Fitting a nanobody to the spore protein SspI

How does a binder grip a surface that is oily in one place and charged right beside it? That is the problem posed by SspI, a small acid-soluble spore protein from Cohnella. Its helices present hydrophobic side chains close to acidic and basic ones, and covering the former without stranding the latter away from water takes careful placement.

The target sequence, which may be one domain of the protein, is: MKSTMSLREAIIYRVKDNSRDELREVIQDSVGNAEVLLPGLGVLFEMIWTHSPDEDRERMVKVLYEQIHKDDSAKSI

The starting nanobody (VHH) is: QVQLQESGGGLVQAGGSLTLSCAVSGLTSDNYAIGWFRQAPGKEREFVAAIRLNRGRTYYTDSVKGRFTISRDNAKNTVFLQMNSLKPEDTAVYYCAALAPGPLGSVRRPENYDYWGQGTQVTVSS

Folding the sequences together gives this model.
């Protein structure tokens, strides 16, 4: 009998038994791939963010900001 | 439809080598992974090796690292498993399988693979 799961539930179920190495691999395999794969990364990022301390969150935001503005930084410097 | 056909199985002495081939047809993109799994009698199907077709990234179970090499033929949609330094514990039916693109699908998990070949027997004698 099929049950309806939310996207979050489906993604968590798919990775729940993955080892640390498998989690690293599925993230790496999703990077730069088809756009349909991005919601899975989104669910994982939400879990990471929610369970990270403030200093880790700030580090993640810094990396993101620098990547979004890397063309601006190159032009300014 | 995705179809897979293994070949190259057989009987080989311990320490010997064997090359398995998986002819793949029906792929709709280069975003698939092709994996090799094996199953000994009374055991669960276990991951051996996989390759992602779009970037050529390869994956191996620990017990075959340094002995087995997975590769692909650019021209023919054929994936190979070169097996060197074979041991009796490598004896199994070897299956190739295709993992369709999907979110967060580990190449190591047989339940993530949608298409399977019929298998080829590899027997390593002592």
């Amino acid at each position: 009998m099929k049950s309806t799961m939310s996207l979050r539930e489906a993604i968590i179920y798919r990775v729940k038994d993955n080892s640390r190495d498998e989690l690293r691999e599925v993230i790496q395999d999703s990077v730069g791939n088809a756009e349909v794969l991005l919601p899975g990364l989104g669910v994982l990022f939400e879990m990471i963010w929610t369970h990270s301390p403030d200093e880790d969150r700030e580090r993640m935001v810094k990396v993101l900001y620098e990547q979004i503005h890397k063309d601006d930084s190159a032009k300014s410097i | 439809q995705v179809q897979l056909q293994e070949s190259g199985g057989g009987l080989v002495q311990a320490g010997g080598s064997l090359t398995l081939s998986c002819a793949v047809s029906g792929l709709t993109s280069d975003n698939y992974a092709i994996g090799w799994f094996r199953q000994a009698p009374g055991k669960e199907r276990e991951f051996v090796a996989a390759i992602r077709l779009n970037r050529g990234r390869t994956y191996y179970t620990d017990s075959v690292k340094g002995r087995f090499t997975i590769s692909r033929d650019n021209a023919k949609n054929t994936v190979f498993l070169q097996m060197n330094s074979l041991k009796p514990e490598d004896t199994a039916v070897y299956y190739c399988a295709a993992l369709a693109p999907g979110p967060l699908g580990s190449v190591r998990r047989p339940e993530n693979y949608d298409y399977w070949g019929q298998g080829t027997q590899v027997t390593v004698s002592s």

All structures and outcomes described here are model predictions, and none comes from an experiment. Residues are numbered sequentially along each chain, not by an antibody scheme. The nanobody initially meets the target through its CDR2 and CDR3 loops. Each trial makes one replacement in the current lead, the best design so far, and is judged against it.

What does R to Q at position 109, in CDR3, do? It is predicted to be deleterious, and the starting design remains the lead. The binder's R109 forms a salt bridge with target E22, lies against D17 and hydrogen bonds to the D17 backbone. With glutamine, the model finds no reliable placement, so new contacts cannot be read. A shorter, uncharged side chain is probably a poor substitute between these acidic residues.

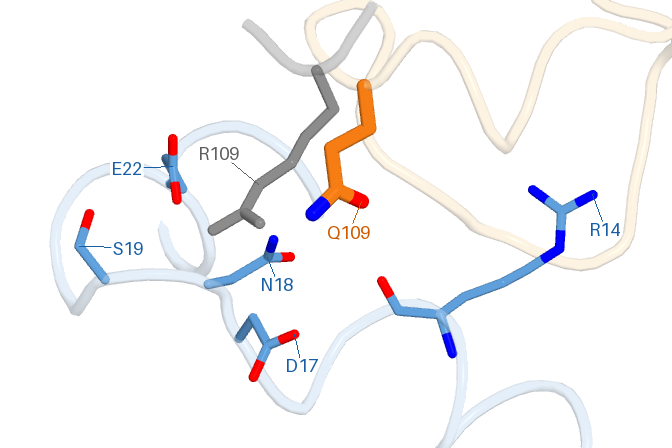
R to Q at position 109 near target D17, N18 and E22, with the old side chain in gray, the new one in orange and target residues in blue. These views use one predicted model apiece and draw its polar contacts as dashes; the discussion ignores those that don't recur across predictions.

How does G to S at position 105, in CDR3, fare? Predicted affinity is about unchanged, and the replacement is not kept. Glycine only grazes target R14 and V26, whereas serine hydrogen bonds to R14, and the binder's R109 gains a hydrogen bond to target N18. Bonds like these may do little more than replace bonds to water.

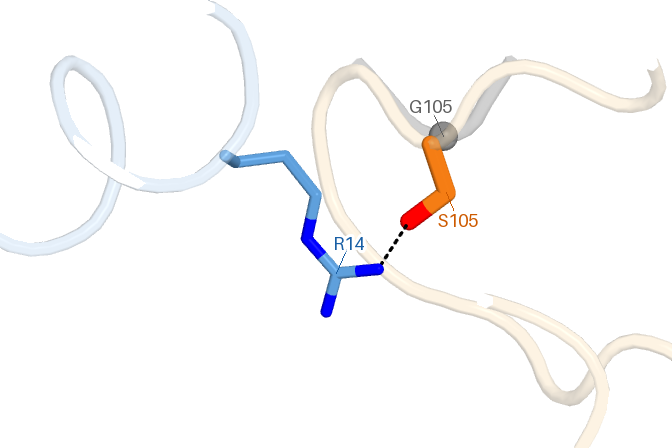
G to S at position 105, with target R14.

What about G to L at position 105? Predicted affinity rises, and this design becomes the current lead. Leucine rests against target R14, which glycine hardly reaches. The bond from binder R109 to target N18 appears again, but it also came with serine, so the leucine contact is the likelier cause. Arginine has a hydrocarbon stem beneath its charged tip, and a nonpolar neighbour can nestle against it.

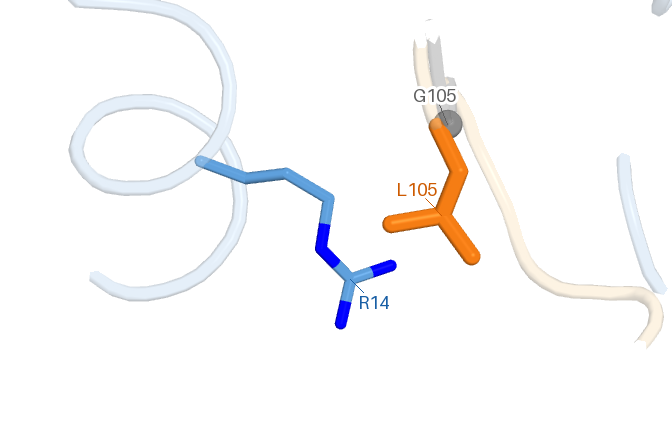
G to L at position 105, with target R14.

What follows from P to M at position 103, also in CDR3? The replacement is predicted to strengthen binding and is carried forward. Proline already contacts target I11 and L37, and its backbone hydrogen bonds to R14. Methionine preserves all of this and extends to P39 and G40. Its long, flexible side chain seems to cover hydrophobic surface beyond the reach of the proline ring.

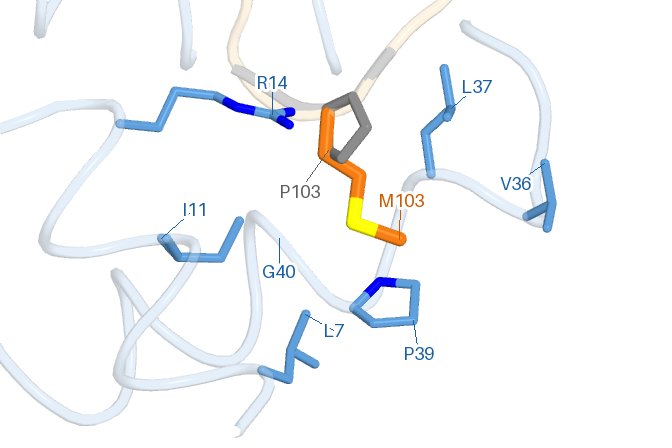
P to M at position 103, with target residues including I11, R14, L37, P39 and G40.

How does the neighbouring G to H at position 102 compare? It is inferior by the score and is dropped. Glycine skims target L37, and histidine makes only glancing contact with L37 and R14. The ring finds no real partner, and the loop may miss the backbone freedom of glycine.

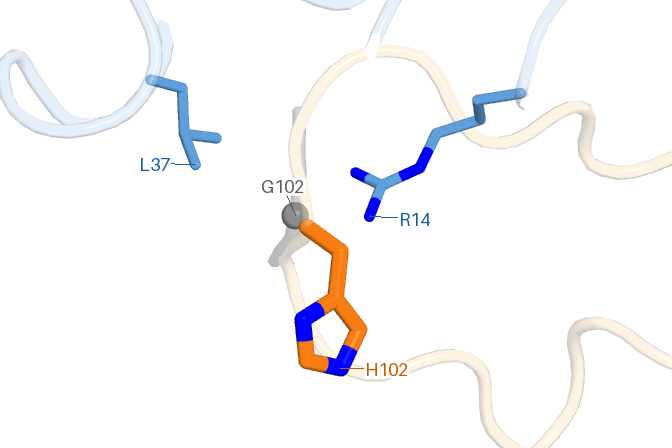
G to H at position 102, with target R14 and L37.

What happens with L to S at position 105? Predicted affinity falls, so leucine stays. Serine trades the leucine's nonpolar contact with target R14 for a hydrogen bond to the same residue. This agrees with the earlier trials here: covering R14 appears to be worth more than bonding to it.

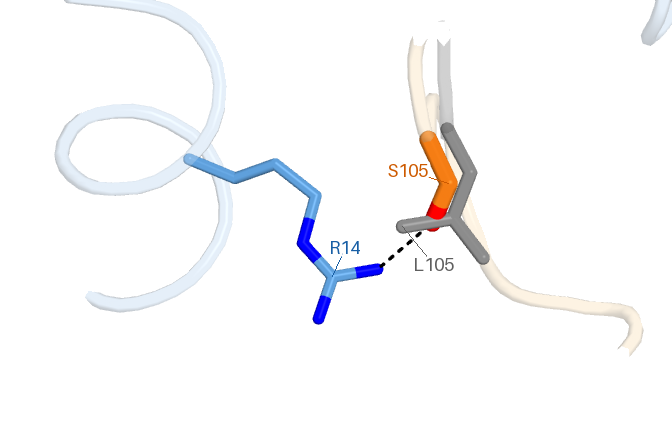
L to S at position 105, with target R14.

And G to Y at position 102? This is predicted to weaken binding, and glycine is retained. Like histidine, tyrosine merely brushes target R14 and L37, and a contact gained between binder R57 and target Q28 does not compensate. The contacts show no clear cause, though both rings may disturb a loop shape that glycine allows.

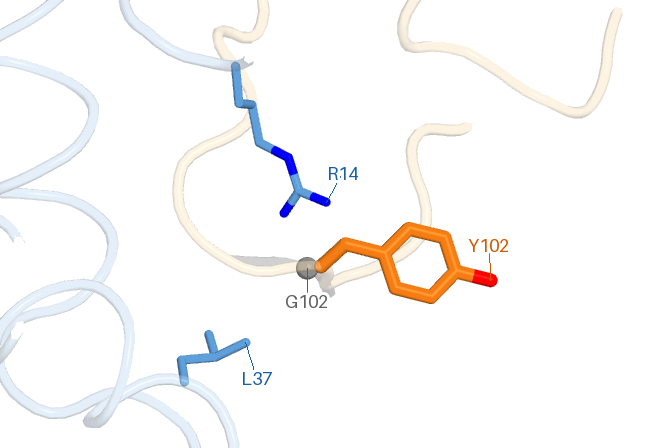
G to Y at position 102, with target R14 and L37.

What is the effect of R to L at position 109? Predicted affinity falls sharply, and the lead keeps its arginine. Leucine makes no lasting contact, giving up the salt bridge with target E22 and the interactions with D17 and N18. Although binder R57 gains contact with target Q28, S106 loses its hold on target E22 and R52 no longer lies snugly against target D29. Taken with the glutamine result, this suggests that R109 is a charged anchor that also positions its neighbours.

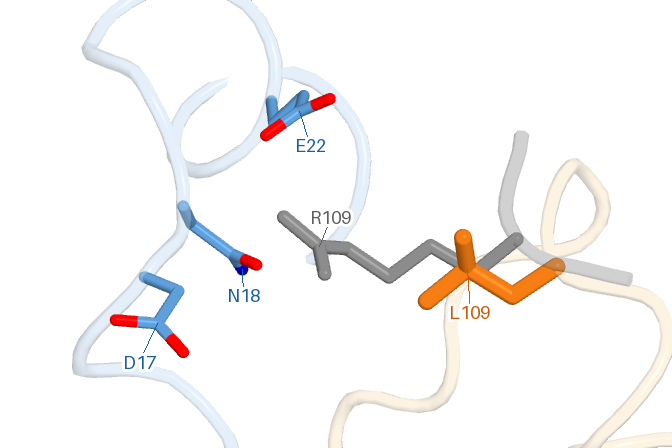
R to L at position 109, with target D17, N18 and E22.

Where does L to G at position 104, in CDR3, leave the design? It is inferior by the score, and the current lead stands. The binder's L104 sits among target I11, V15, V26, G40 and L44, while glycine has only faint contact with R14, V15, N18 and V26. Removing the side chain presumably leaves a hydrophobic pocket between the helices unfilled.

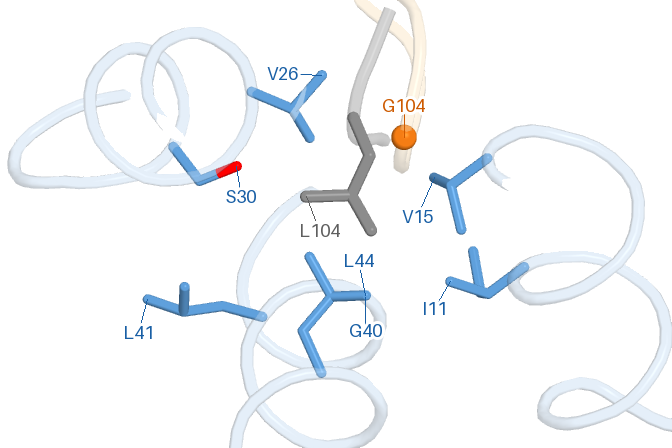
L to G at position 104, with target residues including I11, V15, V26, G40 and L44.

What does Y to S at position 59, in CDR2, do? It is predicted to be beneficial and joins M103 and L105 in the lead. Tyrosine leans on target E25 and hydrogen bonds to D29, whereas serine hydrogen bonds to E25. Binder R57 now also lies against E25 and forms a salt bridge with it, while R108 loses some close contact with E25 but keeps its own salt bridge. Removing the bulky ring plausibly makes room for a better arrangement of charges, so the gain may owe as much to R57 as to serine.

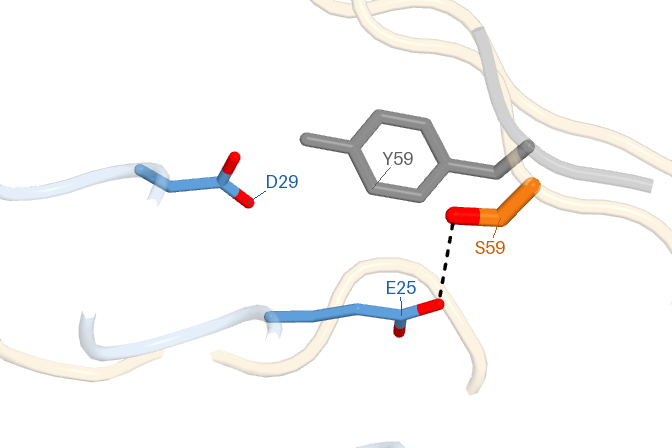
Y to S at position 59, with target E25 and D29.

How does R to I at position 108, in CDR3, turn out? It is predicted to weaken binding and is not adopted. Isoleucine keeps the arginine's contact with target E22 but cannot form its salt bridge with E25. Binder R52 picks up a bridge to E25, yet R57 loses its own, and binder N31 loses close contact with target N33. The acidic patch appears to need positive charge here as well as bulk.

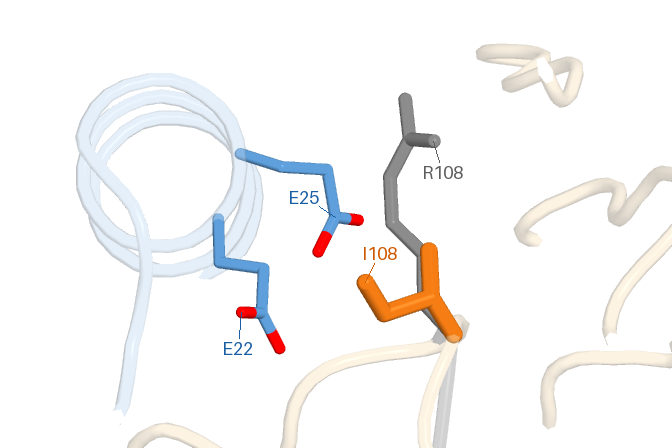
R to I at position 108, with target E22 and E25.

What comes of P to V at position 101, in CDR3? The prediction is neutral, and proline stays. Valine settles against target L37, which proline only grazes, and binder R57 shifts its close contact from target E25 to D29. However, binder N31 and R52 loosen against target N33 and D29 respectively, and binder D62 comes near the like-charged target D21. The gains and losses may simply cancel.

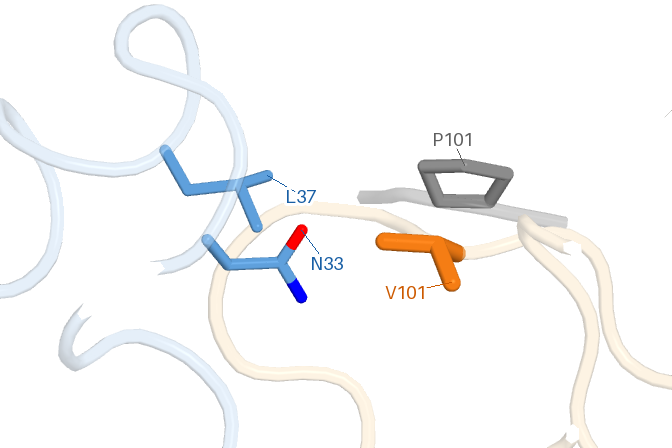
P to V at position 101, with target N33 and L37.

And M to E at position 103? Predicted affinity drops, so methionine is kept. Glutamate retains the backbone hydrogen bond to target R14 and the contact with L37, but loses I11, P39 and G40. Binder R55 gains contact with target G32, including a bond to its backbone, while N31 slips from target N33. Even with R14 nearby, glutamate forms no salt bridge, and its charge probably suits this oily patch poorly.

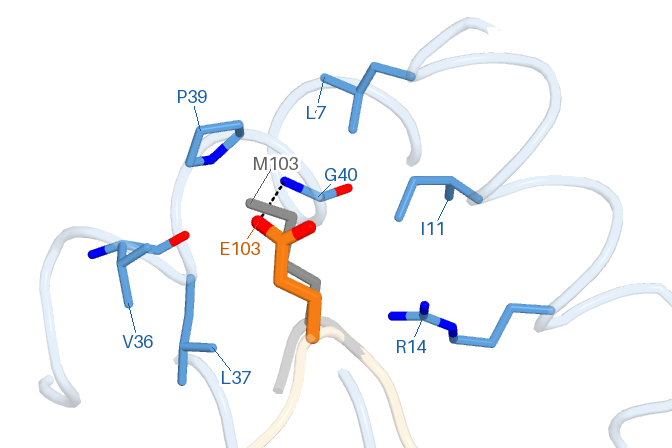
M to E at position 103, with target residues including I11, R14, L37, P39 and G40.

How does R to K at position 52, in CDR2, compare? It is about level by the score, and the lead is unchanged. Lysine still lies against target D29 but lacks the arginine's salt bridge. Contacts from binder N31 to target N33 and from M103 to target G40 also slacken. This salt bridge seems to contribute little.

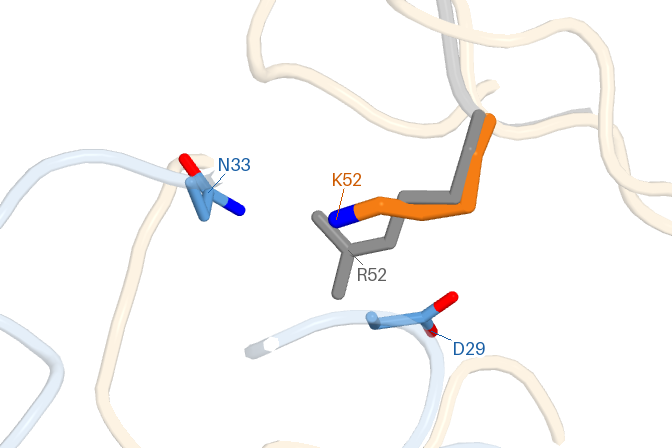
R to K at position 52, with target D29 and N33.

What happens with S to P at position 106, in CDR3? It is predicted to be strongly deleterious, and serine remains. The binder's S106 sits against target E22 and hydrogen bonds to it, while the proline design yields no trustworthy arrangement to inspect. Proline has neither a hydroxyl nor a backbone NH to donate, and it restricts the backbone. Either lost bonding or a distorted loop could be responsible.

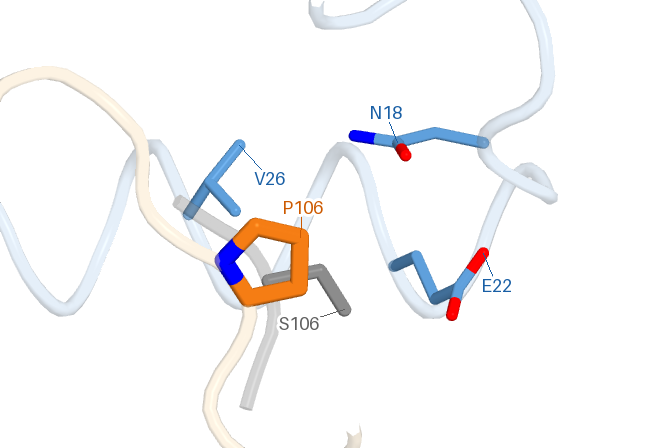
S to P at position 106, with target N18, E22 and V26.

What about A to G at position 100, in CDR3? Predicted affinity hardly moves, and alanine stays. Neither residue keeps up any contact with the target, and the only loss is the close fit of binder N31 against target N33. Dropping a methyl group away from the interface apparently matters little.

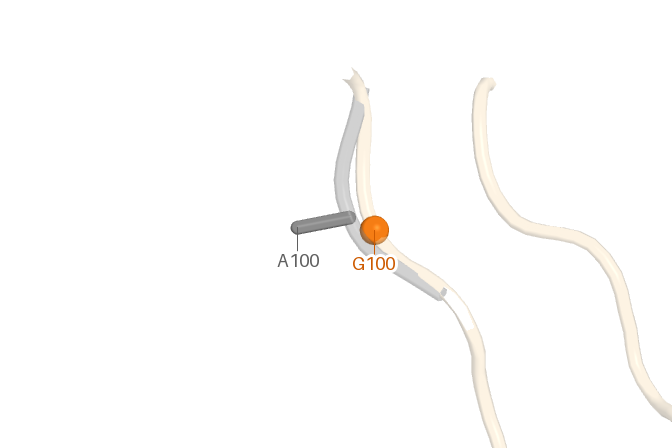
A to G at position 100, with no target residue close enough to be drawn.

What does R to L at position 55, in CDR2, change? It is predicted to be neutral and is not carried forward. In the current lead, this arginine only skims target V31 and G32, while leucine rests on D29. Binder N54 gains a hydrogen bond to target N33 and M103 reaches target L7, as N31 loosens from N33. The rim of the interface seems able to rearrange without net gain.

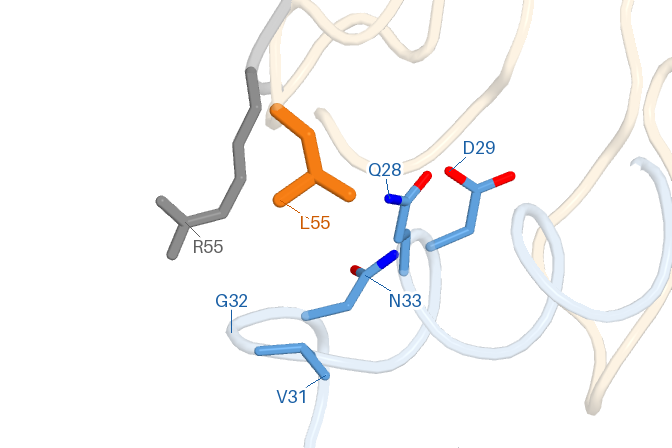
R to L at position 55, with target residues including D29, V31, G32 and N33.

How does R to S at position 52 fare? Predicted binding is much the same, and the lead keeps arginine. Serine gives up the salt bridge and nearly all contact with target D29. Together with the lysine trial, this suggests that neither charge nor length is essential here, perhaps because binder R57 also pairs with D29 in the lead.

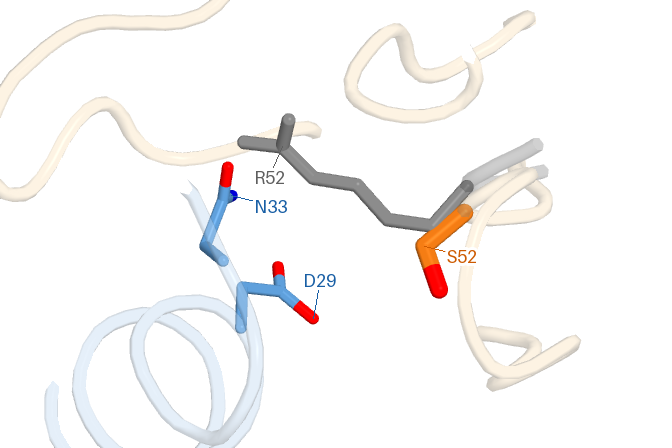
R to S at position 52, with target D29.

The best design overall combines G to L at position 105, P to M at position 103 and Y to S at position 59. It is far superior to the start by the score, although confidence in its modelled interface is only moderate.

Its sequence is: QVQLQESGGGLVQAGGSLTLSCAVSGLTSDNYAIGWFRQAPGKEREFVAAIRLNRGRTSYTDSVKGRFTISRDNAKNTVFLQMNSLKPEDTAVYYCAALAPGMLLSVRRPENYDYWGQGTQVTVSS

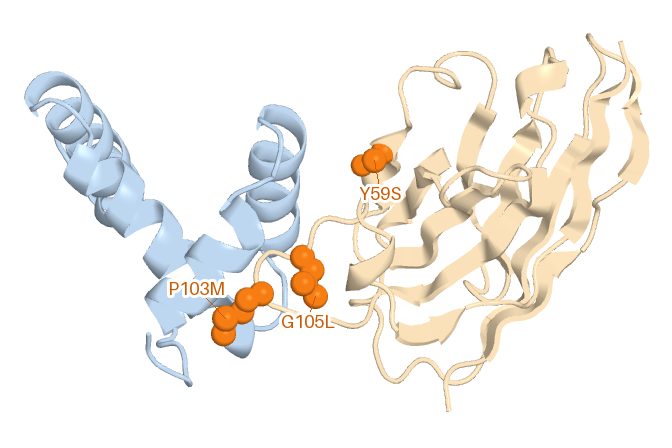
The whole final complex, with the target in pale blue, the binder in pale orange and the side chains that differ from the start as orange spheres.

What, then, does this target want from a binder? The predictions favor a nonpolar stretch of CDR3, with methionine at 103 spreading over target I11, L37, P39 and G40, leucine at 104 filling the pocket around V15, V26 and L44, and leucine at 105 lying along R14. Beside it they favor polar partners for the acidic patch: arginine at 109 for target D17 and E22, arginine at 108 for E25, and serine at 106 for E22. In CDR2 they prefer serine to tyrosine at 59, which appears to let binder R57 pair with target E25.

Binder positions 52, 55, 100 and 101 tolerate the replacements tried, with no predicted gain. The predictions argue against bulky rings at 102, a negative charge at 103, loss of the side chain at 104, proline at 106 and uncharged residues at 108 or 109.